The target is a toll/interleukin-1 receptor domain-containing protein from Methylomonas, and the sequence used here may be just one domain of it.

Target sequence: MTINIFYSYSHADESHRKNMEKFLSILKSENIIDDWCDRKILAGANLFDEIKNAMQNANIVIFLVSIDFLSSKACKDEWLMAKGMNKKLVSVIVRECPWLDFDDMSKYLALPTDGKPILKWLDQDEAWHDVYSKVKELALNMQH

The starting design is a 72-residue minibinder: SISMASIRMLQTFQRNHPNRRRRYAAAAAEFEAAGGGDEELREKLEEARINVEGTRQAIAVQLRWMREEYNQ

Folding the sequences together gives this model.
């Protein structure tokens, strides 16, 4: 069983989305996940339908969390929709921001470890490896 | 016009909402039956409350998206 992932993020964090995808691509090559869904590709003529279909097919929704994410109505809508669809929610804190005050986000899995923002790690590859390890563990546990 | 995907999504939320309300009522009854001081039961009740509110919020978002879809 493969695990489908939908990425939800602000356009301001596109570079972080690309970095995360590089680390998670190993899980894709091992058929643990299928993470082709890119929000930018889905922003075509049928935006709402494509977002809904991608979220419906996803088992995990990963949010790249930053002040730009938290201040975006579109990002908040996607957060609320993923919750309503009962998806597995994972928040990757990329930059320091008041995410603990955002809705009930603190009740869900926050990565890297302890919610320490990616950009605050001395070695950002270590931070992304921590994200990779935890997403791998989550995906393997959901395959049962 | 409104797509079939939008209709199916709203139906999914409408099916989930009463289920989550039932789980909330059950968690509330369990918490009160234990005297109202059990920390584990209080956390379970709070999660059930959040789930009910989350479904309500998702329905509101879906209805707003459908309104925009209709106006196209």
């Amino acid at each position: 069983m493969t695990i489908n992932i939908f990425y939800s993020y602000s356009h301001a964090d596109e570079s972080h989305r690309k970095n995360m995808e590089k680390f998670l691509s190993i899980l894709k090559s091992e058929n643990i996940i299928d993470d082709w869904c890119d929000r930018k590709i889905l922003a075509g003529a049928n935006l709402f339908d494509e977002i809904k279909n991608a979220m419906q097919n996803a088992n995990i929704v990963i949010f790249l969390v930053s002040i730009d994410f938290l201040s975006s109505k579109a990002c908040k809508d996607e957060w609320l929709m993923a919750k309503g669809m009962n998806k597995k929610l994972v928040s990757v804190i990329v930059r320091e921001c008041p995410w603990l005050d955002f809705d009930d986000m603190s009740k869900y899995l926050a990565l890297p470890t302890d919610g320490k923002p990616i950009l605050k790690w001395l070695d950002q590859d270590e931070a992304w490896h921590d994200v990779y390890s935890k997403v791998k563990e989550l995906a393997l546990n959901m395959q049962h | 016009s409104i797509s079939m995907a939008s209709i199916r999504m709203l139906q999914t939320f409408q099916r989930n909402h009463p289920n989550r309300r039932r789980r909330y009522a059950a968690a509330a009854a369990e918490f009160e039956a234990a005297g109202g001081g059990d920390e584990e039961l209080r956390e379970k009740l709070e999660e059930a409350r959040i789930n009910v509110e989350g479904t309500r919020q998702a329905i509101a978002v879906q209805l707003r998206w459908m309104r925009e879809e209709y106006n196209q």

The site is largely helical, with adjoining loops. It combines nonpolar target residues (Leu80, Met81, Met85) with charged and polar ones (Asp49, Lys52, Asp77, Lys83, Asn86). The binder faces it with two helices, and every mutation below is in the binder. All structures and outcomes here are predictions from a structural model, unverified by experiment.

## Round 1: positions 36 and 65

Problem: What happens when Gly36 changes to Glu and Trp65 to His?

Solution: The pair is predicted to impair binding, and the model cannot place the variant reliably. Gly36 sits in a loop without lasting target contact. Trp65, on helix 2, lies against the target's Lys52, Asp77 and Met81 and hydrogen-bonds to Asp77. The smaller His may cover less of that surface, though this round cannot separate the mutations.

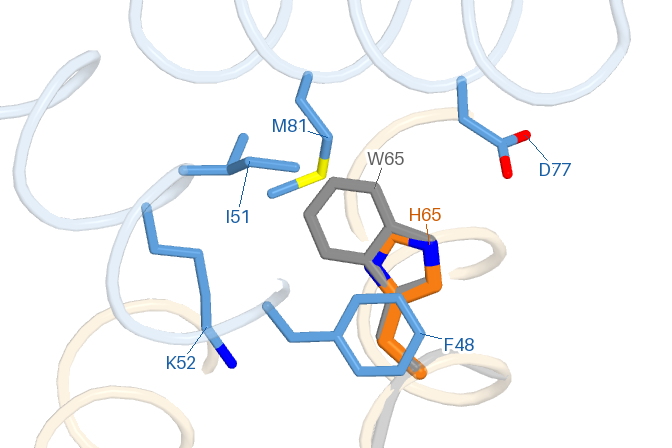
Trp65 to His in the earlier pose, near the target's Lys52, Asp77 and Met81, with the old side chain gray, the new one orange and target residues blue. Each close-up shows one of several predicted models, with close polar atoms joined by dashes; a bond that most other predictions lack is treated as absent in the text.

## Round 2: position 64

Problem: How does the starting design respond to Arg64 to Tyr?

Solution: The predicted effect is negative, with no dependable binding arrangement. Arg64, on helix 2, forms a salt bridge with the target's Asp77 while touching the like-charged Lys73. Tyr removes that repulsion but also the salt bridge, which may matter more.

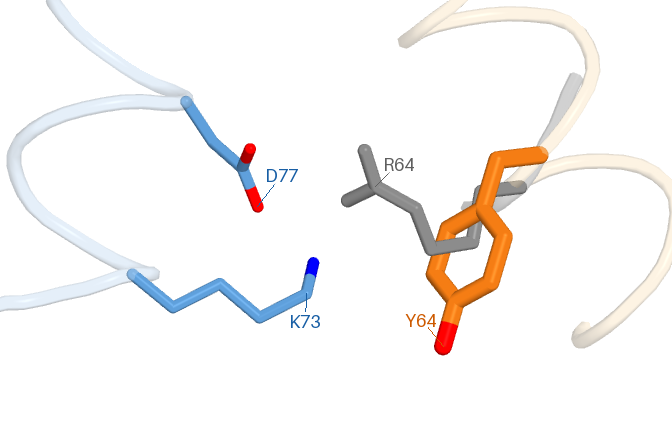
Arg64 to Tyr, beside the target's Lys73 and Asp77.

## Round 3: positions 20 and 58

Problem: What follows from Arg20 to Lys together with Ala58 to Leu?

Solution: The combination is predicted to be damaging, and its placement is uncertain. Arg20, on helix 1, hydrogen-bonds to the target's Asn86, while Ala58, on helix 2, grazes the target's Leu80, Met81 and Gly84. Lys may miss the hydrogen bond, or Leu may crowd a tight space.

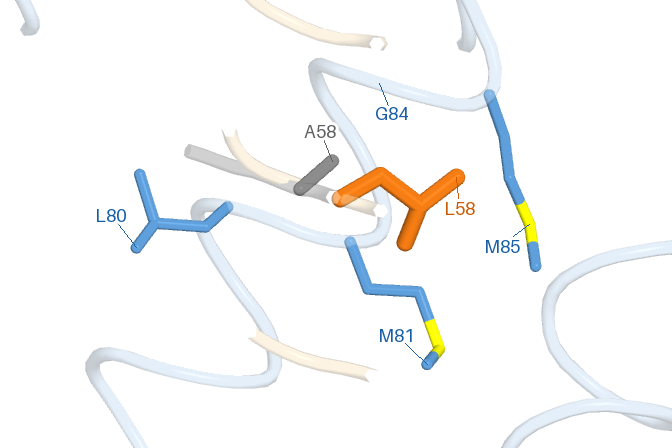
Ala58 to Leu, near the target's Leu80, Met81, Gly84 and Met85.

## Round 4: positions 64 and 65

Problem: Arg64 to Lys keeps a charge, and Trp65 to Phe keeps an aromatic ring. How does the pair fare?

Solution: It is predicted to impair binding, again without a trustworthy bound structure. Both original residues engage the target's Asp77. Phe cannot donate Trp's hydrogen bond and Lys offers fewer bonding options than Arg, so either could be responsible. The starting design remains the best design so far.

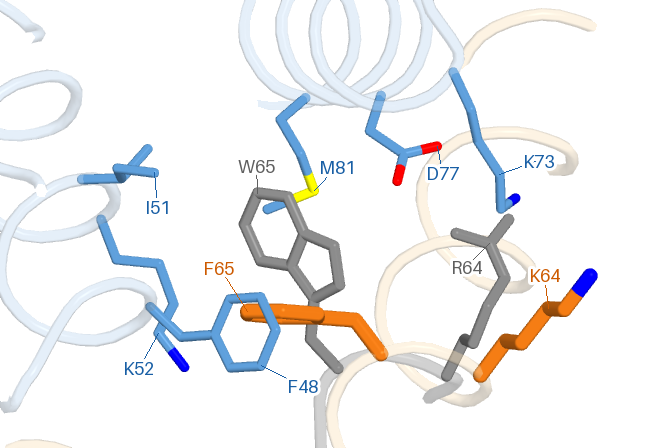
Arg64 to Lys and Trp65 to Phe in the earlier pose, near the target's Lys52, Lys73, Asp77 and Met81.

## Round 5: position 13

Problem: What does Phe13 to Leu do on helix 1?

Solution: It is predicted to improve binding greatly and is carried forward. Like Phe, Leu rests on the target's Met81, Gly84 and Met85. Elsewhere, the binder's Met9 gains contact with the target's Met55, while Arg64 and Trp65 stop packing against the target's Lys73 and Lys52, respectively. Since its partners are unchanged, the smaller, branched Leu probably just fits this nonpolar patch better.

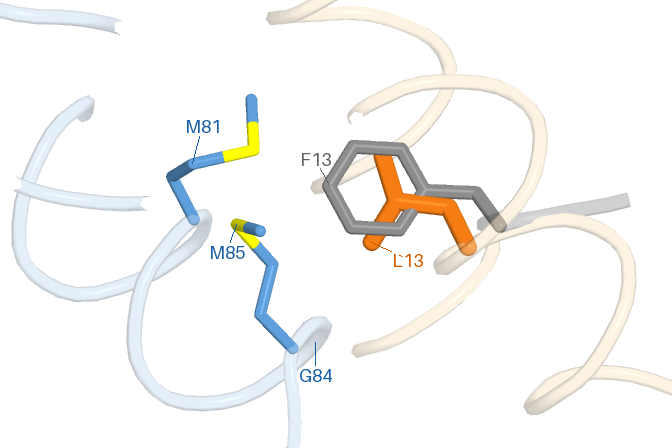
Phe13 to Leu, against the target's Met81, Gly84 and Met85.

## Round 6: positions 19 and 54

Problem: With Leu13 in place, what comes of Asn19 to Glu and Gly54 to Asp?

Solution: The predicted effect is strongly negative, and no convincing placement emerges. Asn19, on helix 1, has no stable target contact, and Gly54, on helix 2, only brushes the target's Lys83. Both mutations add negative charge, but these sparse contacts do not explain the result.

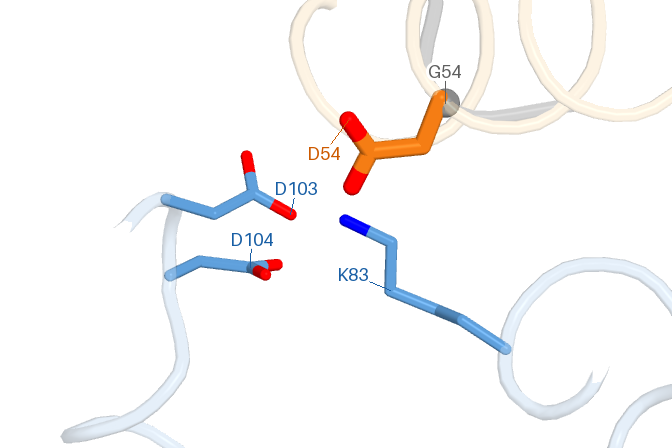
Gly54 to Asp in the earlier pose, near the target's Lys83, Asp103 and Asp104.

## Round 7: positions 54 and 62

Problem: What if Gly54 to Asp is paired with Gln62 to Ile?

Solution: This pair is predicted to be advantageous, and both mutations are kept. Asp54 lies against the target's Lys83 and forms a salt bridge with it, despite the like-charged target Asp104 nearby. On helix 2, Gln62 packs against the target's Met81, whereas Ile only skims Met81 and Lys52. The binder's Ala5 and Ala58 gain packing, while its Met9 and Gln57 lose some.

The salt bridge plausibly helps, but Asp54 is also present in round 6, so its value seems to depend on the accompanying mutation.

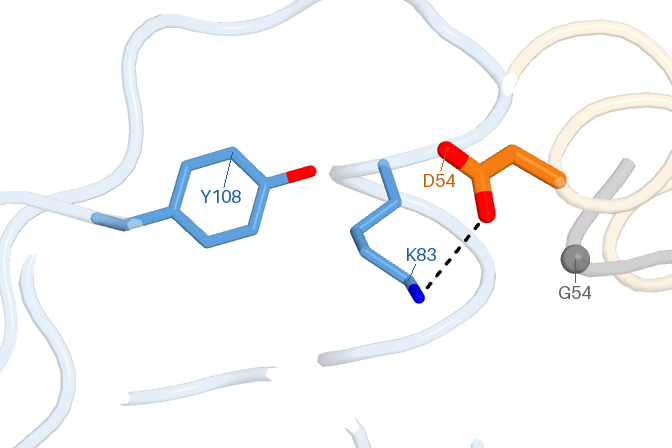
Gly54 to Asp, beside the target's Lys83 and Tyr108.

## Round 8: positions 18 and 19

Problem: How do Pro18 to Tyr and Asn19 to Glu affect the best design so far?

Solution: A large improvement in binding is predicted, and both are carried forward. Neither position, on helix 1, holds a lasting target contact before or after. However, the binder's Asn16 gains a hydrogen bond to the target's Asn86, and its Arg20 and Thr55 settle against the target's Gly84 as Ala58 loses that contact.

The benefit is probably indirect: replacing proline, which constrains the backbone, may reposition its neighbors. Neither mutation is tested alone, and round 6 shows that Glu19 is no guarantee.

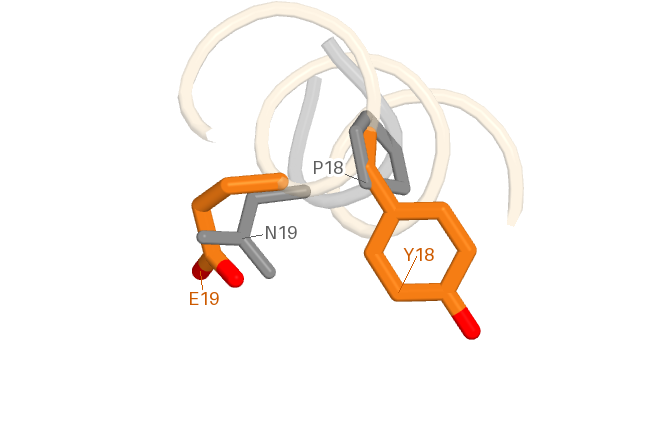
Pro18 to Tyr and Asn19 to Glu, with no target residue close enough to draw.

## Round 9: positions 5 and 69

Problem: What is the effect of Ala5 to Ser with Glu69 to Ile?

Solution: Together they are predicted to be highly damaging, leaving the binder's position unresolved. Ala5, early in helix 1, nestles against the target's Asp49 and Lys52. Glu69, late in helix 2, forms a salt bridge with that Lys52, although it is also near Asp49. Ile cannot keep the bridge and Ser makes a small packing residue polar; either may be costly.

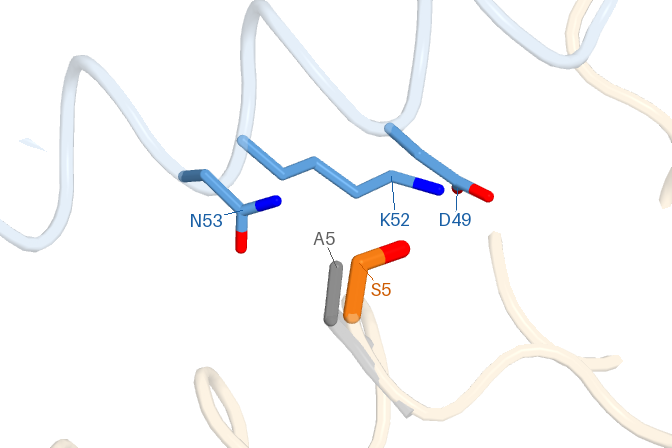
Ala5 to Ser in the earlier pose, near the target's Asp49, Lys52 and Asn53.

## Round 10: position 5

Problem: What does Ala5 to Gly do by itself?

Solution: It is predicted to impair binding severely. The binder shifts, and Gly5 merely grazes the target's Phe6 instead of resting on Asp49 and Lys52. Ala's methyl group likely supplies both a snug contact and helix stability, which flexible Gly lacks.

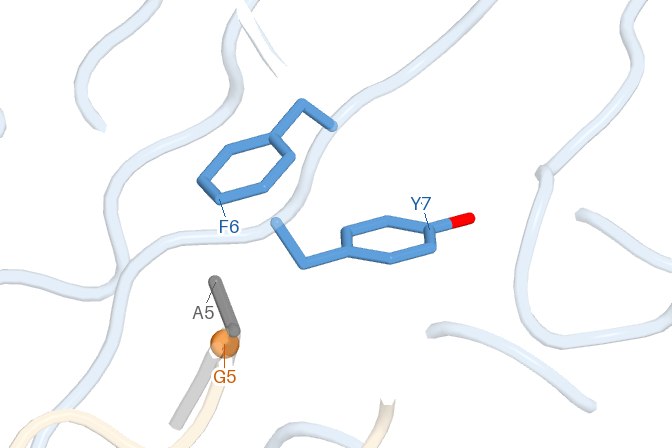
Ala5 to Gly, with the old binder laid onto the new pose, near the target's Phe6 and Tyr7.

## Round 11: positions 16 and 61

Problem: How does the design take Asn16 to Asp and Val61 to Leu?

Solution: The predicted effect is sharply negative. Asn16, on helix 1, hydrogen-bonds to the target's Asn86 and Gly84 backbone; Asp, lacking a side-chain donor, keeps no stable contact. On helix 2, Leu61 retains Val's packing on the target's Asp77 and Met81 but loses Leu80. The binder's Arg20 and Trp65 also lose hydrogen bonds, to the target's Asn86 and Asp77. Both mutations may contribute.

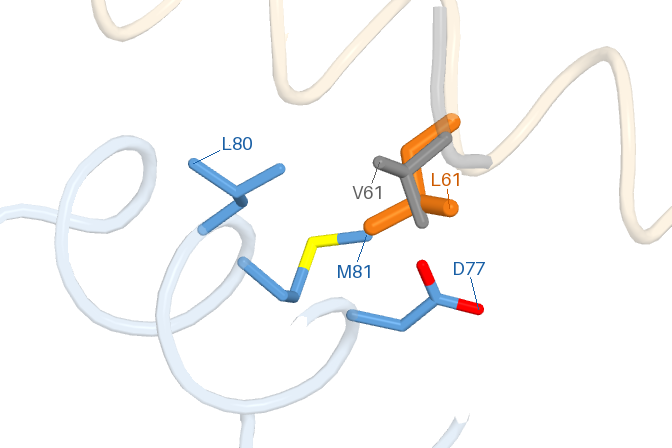
Val61 to Leu, near the target's Asp77, Leu80 and Met81.

## Round 12: positions 13 and 54

Problem: What happens with Leu13 to Phe and Asp54 to Glu?

Solution: Binding is predicted to be greatly impaired. Phe13 touches the same target residues as Leu. The longer Glu54 hydrogen-bonds to the target's Tyr108 and stays against Lys83, but loses the salt bridge while remaining near Asp104. The binder's Thr12, Asn16 and Arg20 lose contacts with target residues 84 to 86, though Arg20 gains a backbone hydrogen bond there. Round 5 implicates Phe, and the lost bridge may add to the cost.

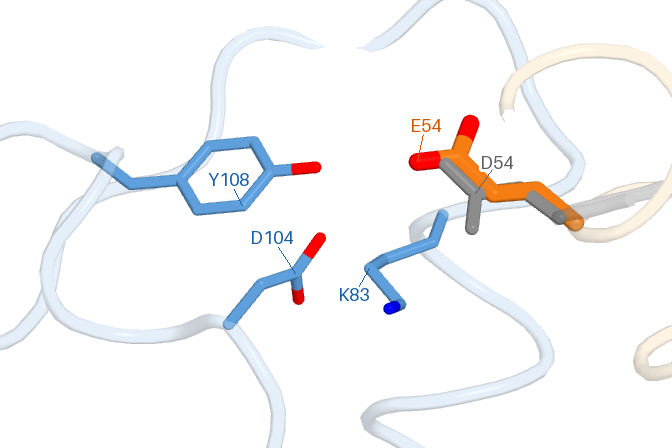
Asp54 to Glu, near the target's Lys83, Asp104 and Tyr108.

## Round 13: positions 18 and 65

Problem: What results from Tyr18 to Pro combined with Trp65 to His?

Solution: The pair is predicted to be very damaging, and the model finds no reliable fit. Tyr18 has no persistent target contact, so proline would presumably act through the binder's shape. His also replaces the broad ring lying on the target's Lys52, Asp77 and Met81. Their shares cannot be separated here.

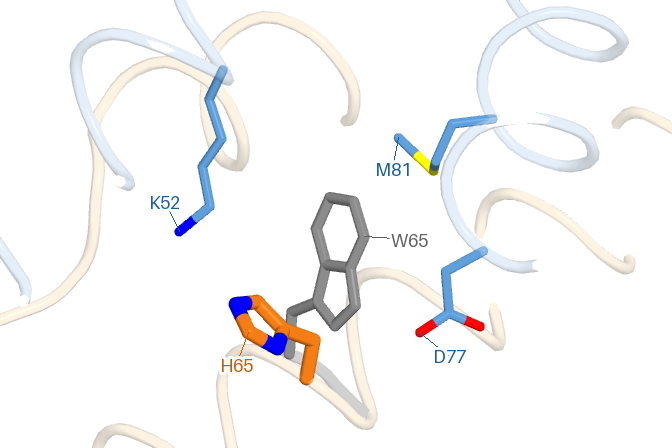
Trp65 to His in the earlier pose, near the target's Lys52, Asp77 and Met81.

## Round 14: positions 20 and 55

Problem: How do Arg20 to Gln and Thr55 to His play out?

Solution: Their predicted effect is negative. Arg20 touches the target's Gly84 and hydrogen-bonds to its Asn86 and Lys83 backbone, whereas the shorter Gln holds none of these contacts. His55, on helix 2, keeps Thr's contact with the target's Gly84 and adds a hydrogen bond to Asn86. That gain apparently does not offset losing Arg's reach and the binder's Ala58 packing on the target's Met81.

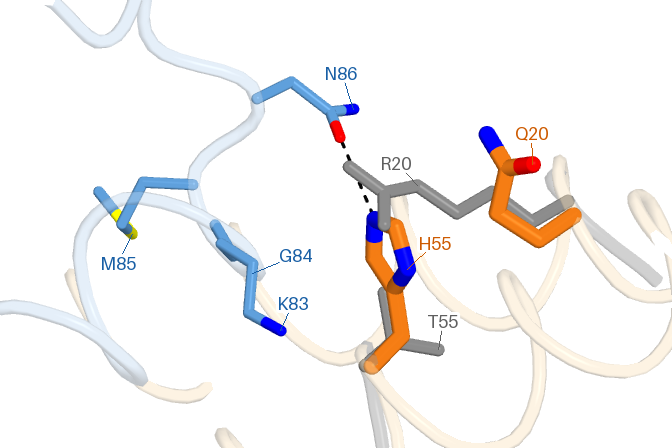
Arg20 to Gln and Thr55 to His, beside the target's Lys83, Gly84, Met85 and Asn86.

## Round 15: position 65

Problem: What does Trp65 to His do alone?

Solution: It is predicted to impair binding heavily. His still hydrogen-bonds to the target's Asp77, but trades packing on Lys52, Asp77 and Met81 for Phe48. The binder shifts, and its Leu13 and Ala58 both lose the target's Met81. The hydrogen bond therefore seems insufficient without Trp's large nonpolar surface.

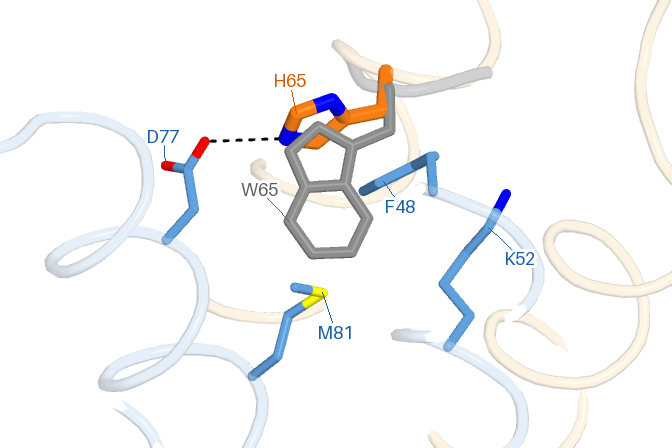
Trp65 to His, among the target's Phe48, Lys52, Asp77 and Met81.

## Round 16: position 16

Problem: What is the outcome of Asn16 to Thr?

Solution: The mutation is predicted to be damaging. Thr only brushes the target's Gly84 and Asn86, where Asn hydrogen-bonds to both. Along with Asp in round 11, this suggests that the position needs an amide's reach and donor group, beyond simple polarity.

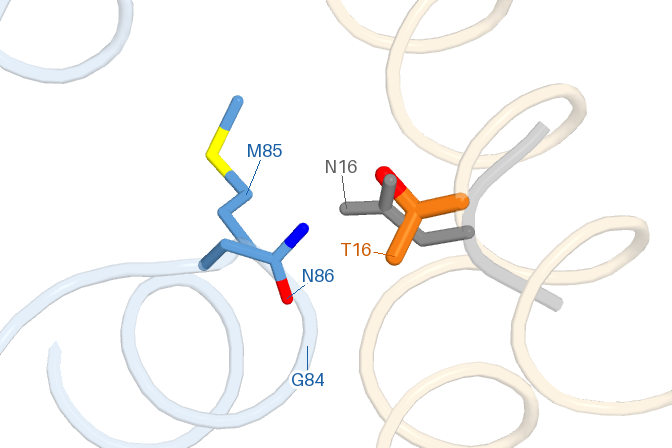
Asn16 to Thr, beside the target's Gly84, Met85 and Asn86.

## The best design overall

The design from round 8 is the best, carrying Phe13 to Leu, Pro18 to Tyr, Asn19 to Glu, Gly54 to Asp and Gln62 to Ile. It is predicted to bind far better than the start, with a confidently modelled interface.

Final sequence: SISMASIRMLQTLQRNHYERRRRYAAAAAEFEAAGGGDEELREKLEEARINVEDTRQAIAVILRWMREEYNQ

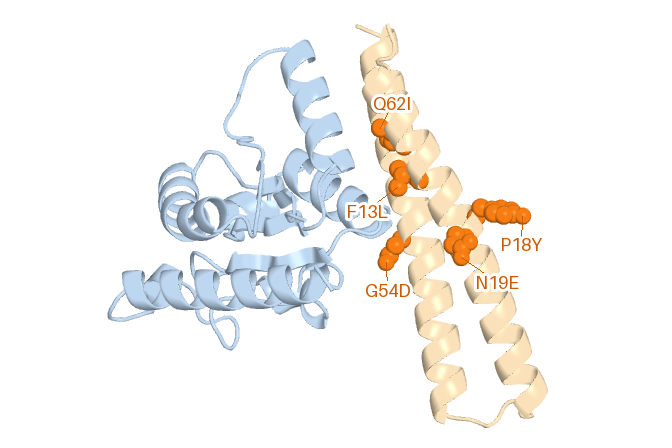
The whole final complex, with the target pale blue, the binder pale orange and side chains that differ from the start as orange spheres.

## What this target wants

The predictions favor well-fitted nonpolar side chains around the target's Met81. The binder's Leu13 and Trp65 have the clearest support, with Met9, Ala58 and Val61 completing the patch. Ala5 suits the spot against the target's Asp49 and Lys52.

Around this core, they favor polar partners of the right length. The binder's Asn16 and Arg20 hydrogen-bond to the target's Asn86 and nearby backbone. Its Asp54, Arg64 and Glu69 pair with the target's Lys83, Asp77 and Lys52, respectively, although the evidence for Arg20, Asp54 and Glu69 comes only from paired mutations. Tyr18 with Glu19 appears to help from outside the interface.

In the binder, the predictions argue against Gly at 5, Phe at 13, Thr at 16, Tyr at 64 and His at 65, and less directly against Pro at 18. Even conservative swaps deserve caution, since a similar side chain can miss the packing or hydrogen bond that the original supplies.